Interviewer: A phenylalanine sits amid the helices that form this site on our target, a transcriptional repressor of class III stress genes-like protein from Bacillota.

The target sequence is MKKSLADRIEEYIKVLIARSEAQQIEIQRAELAETFSCVPSQVTYVVATRFTEKSGYLSESRRGGKGFIRISCCELDKEAARESKQELFIFIDRLLEVEIISQKEGEMLKHVISKSSQEVAQEQKSQFFDAFKFALADFLKK

The starting 75-residue minibinder is PSYEEYMAILEELIDVIRQLMEYLEPGDRVYRFLETLIEYLRRKAEAGEIDAEILRPMTVGFKEALQITREEAAQ

Predicted complex (target, then binder):
């Protein structure tokens, strides 16, 4: 399957953000368009559709035709999601260790959590993991 | 989403969880956890404390678990 132009632009921007110390880039639309031999409006479209708050990014643009685009990863949401996921999986592992749930049951729960989380927006991932954690805690109180 | 659409999303999730529970014994701890999860989801949904954007992904995960369970039962 061939990657679309939009897919290639998205991947390139993600690599630049990941390699940056501040988890962000600042680049001219014209520069990106030149790199991919496309028009600046396609760059604007890719940024507007692929780098959204729901996908874990914030974008800013300067006014005018030579404007810069600044794209940053939502690092606080990413850290919160990592912590909530870690707490939940440690909790499940503890239940496995003390044999409250079986190995097969623990694997099923982890699979559901992992598969479901792939579909959750970055900024809501911590709430997602917390929902499972709180439901499991409620279960143990019974 | 409208209230009706939101409740439909919730009921689909609950239905998938209940289908998964059909492959478990009522005495199993995971069966009882899933019952508690359903009660938790209803309570949070009625309070407006859980978004459709969380319920839909949960449904995806449970549908995959259900598919795997059905394939194992067919072997």
């Amino acid at each position: 399957m061939k990657k679309s132009l939009a897919d290639r632009i998205e991947e390139y921007i993600k690599v630049l953000i990941a390699r940056s110390e501040a988890q962000q880039i600042e680049i001219q639309r014209a520069e990106l368009a030149e790199t991919f031999s496309c028009v600046p409006s396609q760059v604007t479209y890719v940024v507007a559709t692929r780098f959204t708050e729901k996908s874990g990014y914030l974008s800013e643009s300067r006014r005018g035709g030579k404007g810069f685009i600044r794209i940053s990863c939502c690092e606080l949401d990413k850290e919160a999601a990592r912590e909530s996921k870690q707490e939940l999986f440690i909790f499940i592992d503890r239940l496995l260790e003390v044999e409250i749930i079986s190995q097969k049951e623990g694997e099923m729960l982890k699979h559901v959590i992992s598969k479901s989380s792939q579909e959750v927006a970055q900024e809501q991932k911590s709430q997602f993991f917390d929902a499972f954690k709180f439901a499991l805690a409620d279960f143990l109180k019974k | 989403p409208s209230y009706e659409e939101y409740m439909a999303i919730l009921e689909e999730l609950i239905d998938v969880i209940r289908q998964l529970m059909e492959y478990l014994e009522p005495g199993d701890r995971v069966y009882r956890f899933l019952e508690t999860l359903i009660e938790y989801l209803r309570r949070k949904a009625e309070a407006g404390e859980i978004d459709a954007e969380i319920l839909r992904p949960m449904t995806v995960g449970f549908k995959e678990a259900l598919q795997i369970t059905r394939e194992e039962a067919a072997q």

How do they meet?

Designer: Binder helices 2 and 3 lie across that phenylalanine, the target's Phe132. Residues numbered 100 and above are the target's, and the lower numbers we discuss are the binder's. Every structure and effect here is computed, not measured.

Interviewer: Binder Asp51 hydrogen-bonds to Gln124, and Phe62 rests against Val112 and Phe132. How does p.Asp51Glu + p.Phe62Leu look for binding?

Designer: Poor; predicted binding deteriorates from the start, and no reliable pose emerges. Leucine may fill the hydrophobic patch less well, but either substitution could be responsible.

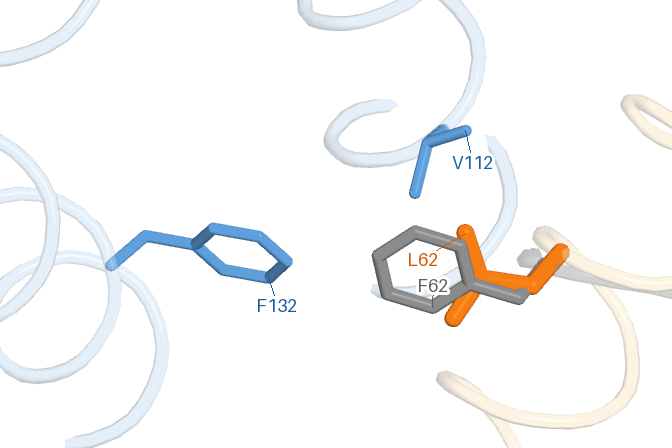
The site of p.Phe62Leu, with the old side chain gray, the new one orange, and target Val112 and Phe132 blue. Throughout, dashed lines are the polar contacts of just the one model drawn; the text counts only contacts that most of the models share.

Interviewer: In helix 3, Gly61's backbone hydrogen-bonds to Ser116. Would p.Gly61Ser disrupt binding?

Designer: Yes, severely, the prediction says, leaving the binder's placement uncertain. The helices probably approach too closely for even a small side chain.

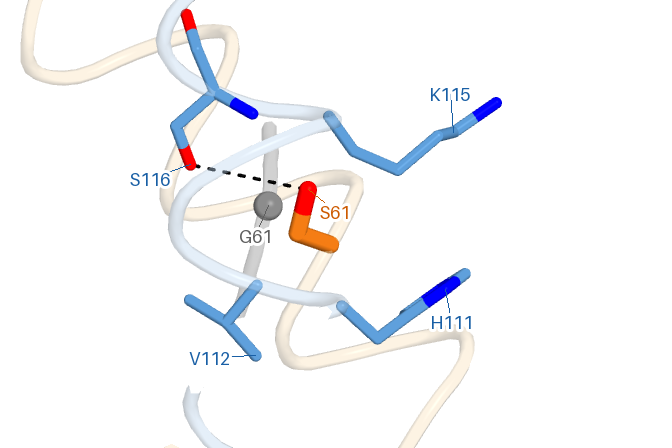
Binder p.Gly61Ser beside target His111, Val112, Lys115 and Ser116.

Interviewer: Pro57 touches Ser116, Glu119 and Val120, with a backbone hydrogen bond to Ser116. Is p.Pro57Lys a gain or a loss?

Designer: A predicted loss, with no dependable pose. Lysine may be too long here, despite the acidic Glu119 nearby.

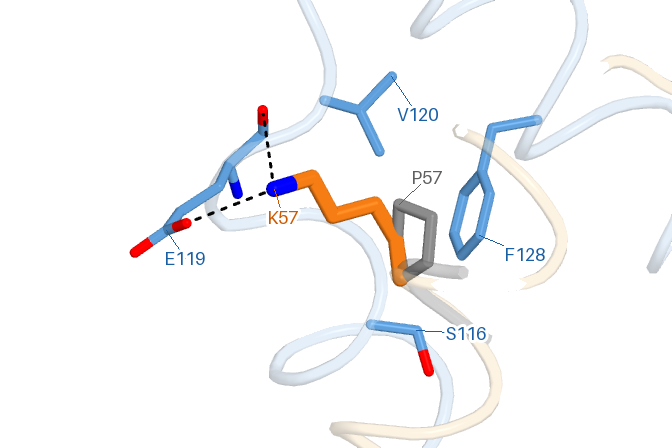
Binder p.Pro57Lys with target Ser116, Glu119, Val120 and Phe128.

Interviewer: Met58 nestles against Phe128 and Phe132. How does p.Met58Ser look?

Designer: Poor; computed binding weakens, and the docking is unsettled. Small, polar serine presumably cannot cover those rings as flexible, hydrophobic methionine does.

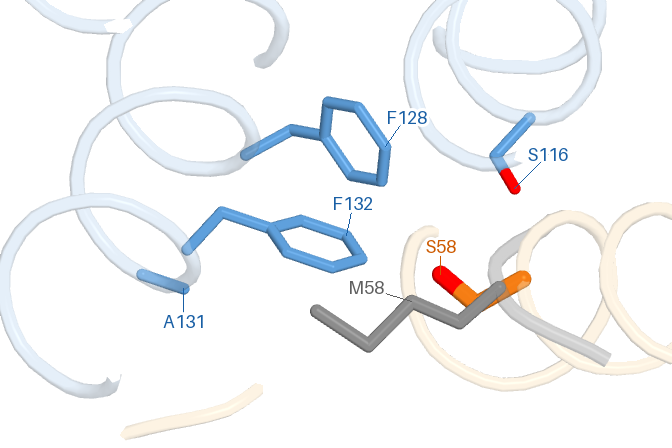
Binder p.Met58Ser, laid onto the earlier design's pose, with target Ser116, Phe128, Ala131 and Phe132.

Interviewer: Phe33, in helix 2, contacts Leu109, Ala135, Leu136 and Phe139. Would p.Phe33Trp + p.Met58Gln, which also replaces that methionine, disrupt binding?

Designer: Yes, predicted binding falls sharply, with no trustworthy pose. Tryptophan may crowd its pocket, and glutamine may be too polar for the rings; their effects cannot be separated.

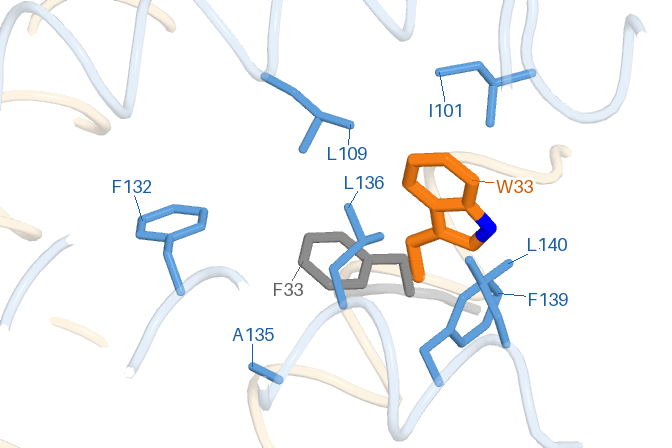
Binder p.Phe33Trp among target Ile101, Leu109, Phe132, Ala135, Leu136, Phe139 and Leu140.

Interviewer: Further along helix 2, Tyr40 covers Ala131, Phe134 and Ala135. Is p.Tyr40Val a gain or a loss?

Designer: Seemingly a loss, as modelled, and the pose is uncertain. The small alanines leave room for a broad ring, which valine probably cannot replace.

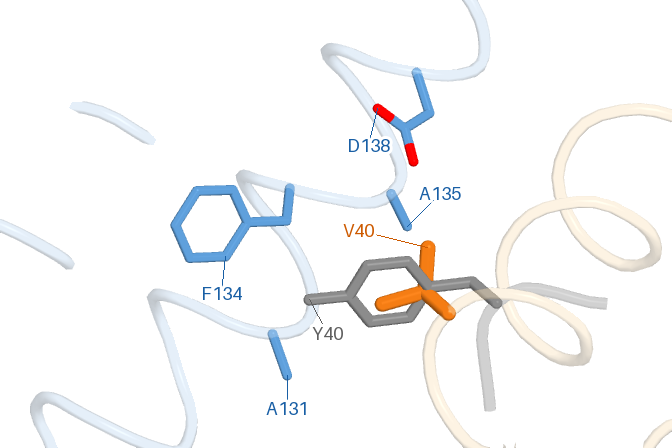
Binder p.Tyr40Val facing target Ala131, Phe134, Ala135 and Asp138.

Interviewer: Phe33 has its hydrophobic pocket, while Ala65, in helix 3, only grazes Met108 and Val112. How does p.Phe33Tyr + p.Ala65Gln look?

Designer: Very promising: predicted binding improves greatly, making this candidate the best design so far. Tyr33 keeps the ring's contacts and hydrogen-bonds to Phe132's backbone. Gln65 lies against Met108 and Val112 and hydrogen-bonds to His111. Elsewhere, Leu37 meets Ala135, while Glu72 loses its salt bridge to Lys104. Both substitutions plausibly help by combining packing with a polar bond, but neither is assessed alone.

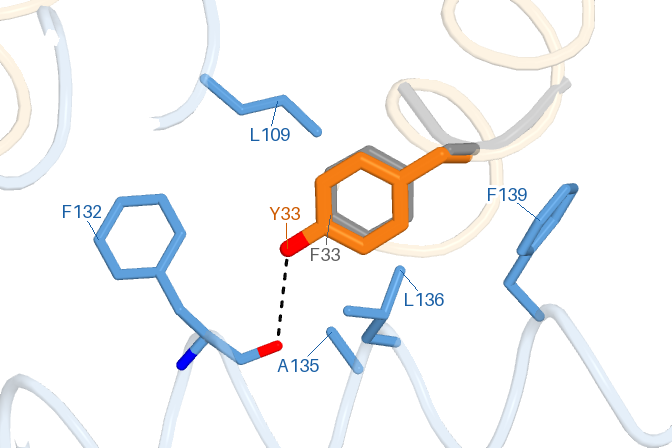
Binder p.Phe33Tyr among target Leu109, Phe132, Ala135, Leu136 and Phe139.

Interviewer: In that new background, would p.Phe62Val, removing the ring against Val112 and Phe132, disrupt binding?

Designer: Yes, modelled binding suffers badly, and no clear pose remains. Valine likely falls short of those residues, consistent with the earlier loss involving leucine.

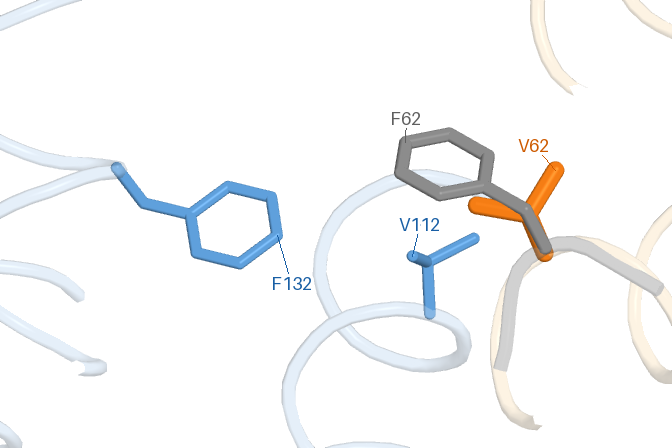
Binder p.Phe62Val opposite target Val112 and Phe132.

Interviewer: Pro57 still touches Glu119 and Val120 and bonds to Ser116. Is p.Pro57Gly a gain or a loss?

Designer: A predicted gain, so it carries forward. Gly57 only brushes those three, Asp51 settles against Gln124, and Gly61 loses its bond to Ser116. These contacts don't readily explain the improvement.

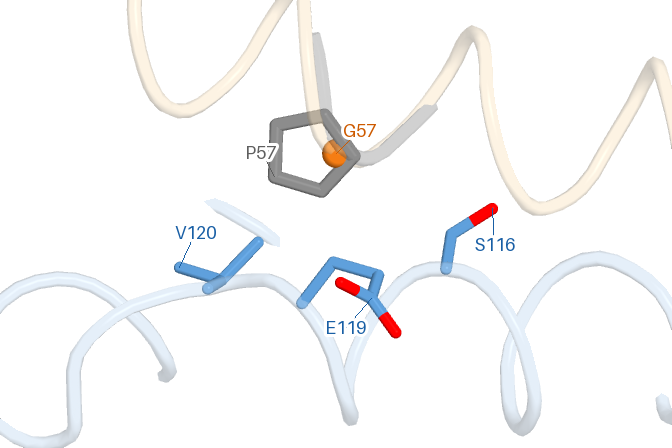
Binder p.Pro57Gly near target Ser116, Glu119 and Val120.

Interviewer: Leu37 touches Ala135, and Gln65 engages Met108, Val112 and His111. How does p.Leu37Trp + p.Gln65Val look?

Designer: Very poor; expected binding drops steeply, without a credible pose. Tryptophan may be too bulky, and valine's side chain cannot hydrogen-bond to His111. Either could account for it.

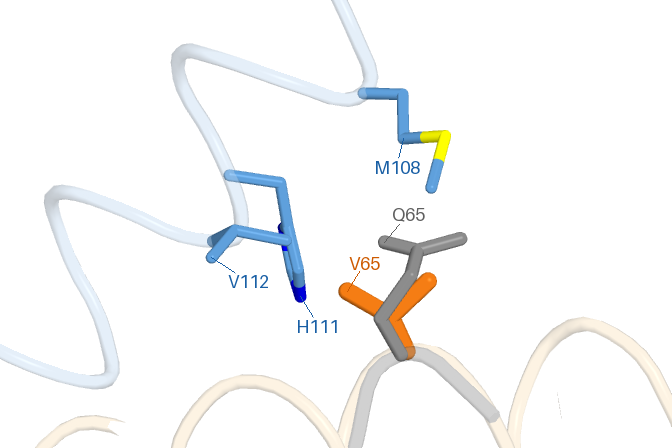
Binder p.Gln65Val with target Met108, His111 and Val112.

Interviewer: Gly61 now just skims Val112, Lys115 and Ser116. Would p.Gly61Tyr disrupt binding?

Designer: Yes, drastically in the prediction, with the placement unresolved. As with serine, there appears to be no room for a side chain.

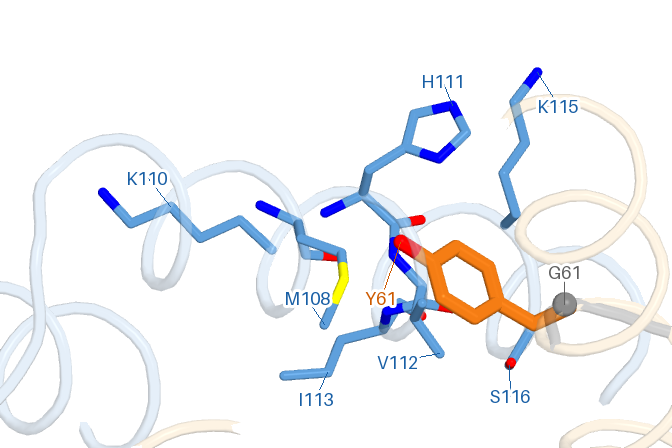
Binder p.Gly61Tyr, laid onto the earlier design's pose, with target Met108, Lys110, His111, Val112, Ile113, Lys115 and Ser116.

Interviewer: At this point Glu64, in helix 3, scarcely reaches Lys115. Is p.Glu64Asp a gain or a loss?

Designer: A computed gain, and it is kept. Asp64 hydrogen-bonds to His111 and leans on Lys115. Gln65 trades its His111 bond for packing, and Ile68 also meets His111. The shorter acid probably fits this narrow gap better.

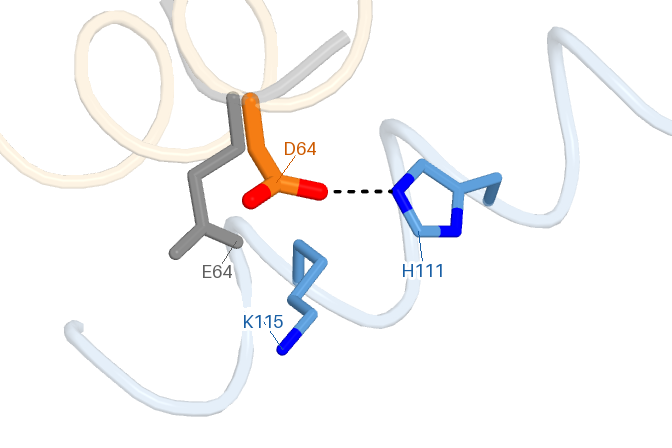
Binder p.Glu64Asp beside target His111 and Lys115.

Interviewer: Arg29, in helix 2, hydrogen-bonds to Ile100's backbone and touches Phe139. How does p.Arg29Gly look?

Designer: Promising: predicted binding improves, and this becomes the best design so far. Gly29 makes only glancing contacts, but Leu37 reaches Phe132 and Met58's backbone bonds to Ser116. Removing the long side chain may let the binder seat better elsewhere.

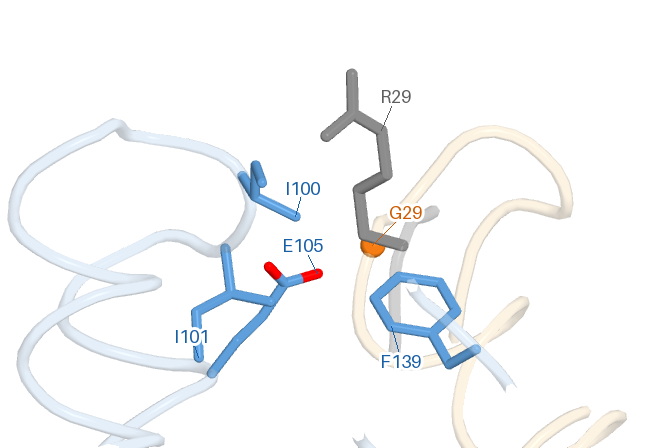
Binder p.Arg29Gly near target Ile100, Ile101, Glu105 and Phe139.

Interviewer: Leu24, in a loop, lightly brushes Met108. Would p.Leu24Tyr disrupt binding?

Designer: No, modelled binding looks undisturbed. Tyrosine rests on Glu105 and Met108, perhaps too peripherally to matter, so leucine stays.

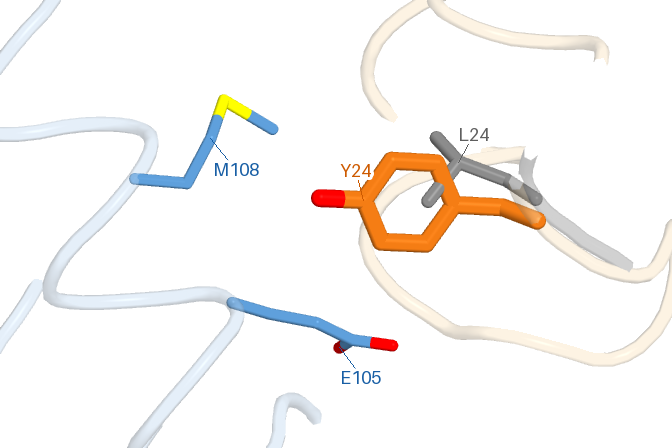
Binder p.Leu24Tyr beside target Glu105 and Met108.

Interviewer: The loop's Asp28 sits near Glu105, another negative charge. Is p.Asp28Ser a gain or a loss?

Designer: Seemingly neither; the prediction is a wash. Ser28 hydrogen-bonds to Glu105, and Leu24 closes on Met108. Water may already soften the repulsion, and this candidate is not kept.

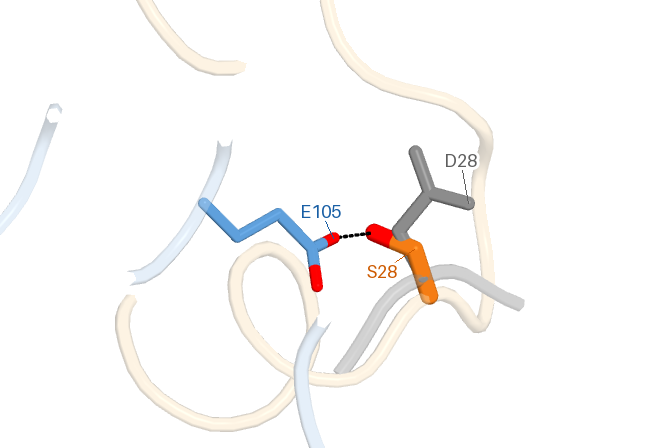
Binder p.Asp28Ser next to target Glu105.

Interviewer: Ile54, in helix 3, contacts Gln124, Gln127 and Phe128. How does p.Ile54His look?

Designer: Poor; predicted binding deteriorates. Histidine touches Val120, Gln127 and Phe128 and hydrogen-bonds to Gln124, but Leu37 loses Phe132 and Ala135, and Glu49's backbone bond to Gln127 disappears. The polar ring may shift the binder, so isoleucine stays.

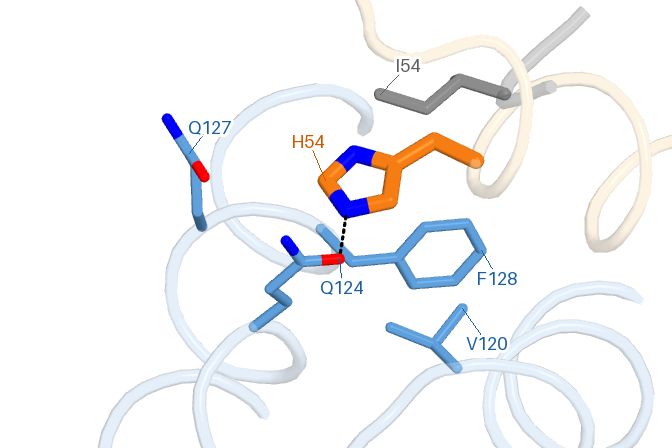
Binder p.Ile54His among target Val120, Gln124, Gln127 and Phe128.

Interviewer: Which candidate is best overall?

Designer: The one carrying p.Arg29Gly + p.Phe33Tyr + p.Pro57Gly + p.Glu64Asp + p.Ala65Gln. It is predicted to bind far better than the start, with a confidently modelled interface.

Its sequence is PSYEEYMAILEELIDVIRQLMEYLEPGDGVYRYLETLIEYLRRKAEAGEIDAEILRGMTVGFKDQLQITREEAAQ

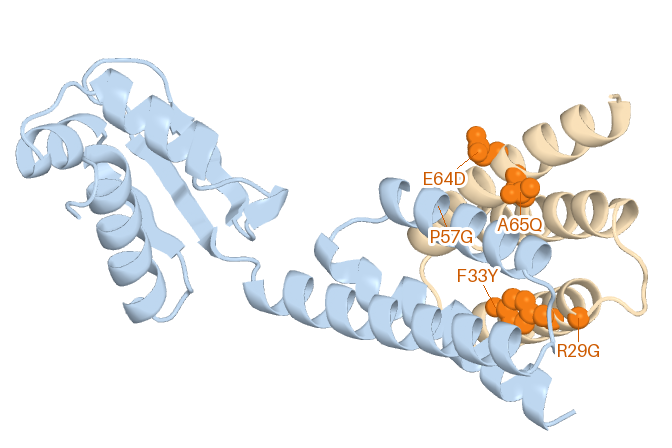
The whole final complex, target pale blue and binder pale orange, with side chains that differ from the start as orange spheres.

Interviewer: What does this target want from a binder?

Designer: The predictions favor hydrophobic cover around the target's Phe132. Binder helix 2 supplies Leu37, a broad ring at Tyr40, and Tyr33, whose hydroxyl finds the target backbone. Helix 3 supplies nonpolar Ile54 and Met58 and aromatic Phe62.

They also favor glycine at 57 and 61, whose backbones both bond to Ser116 in the final model, and at 29. Short, acidic Asp64 and polar Gln65 suit the area around His111, while Glu39 and Arg43 form salt bridges to Lys142 and Asp138, though no candidate probes those bridges.

They disfavor side chains at 61, lysine at 57, histidine at 54, and shrinking 40, 58 or 62. Extra loop contacts at 24 or 28 bring no predicted benefit.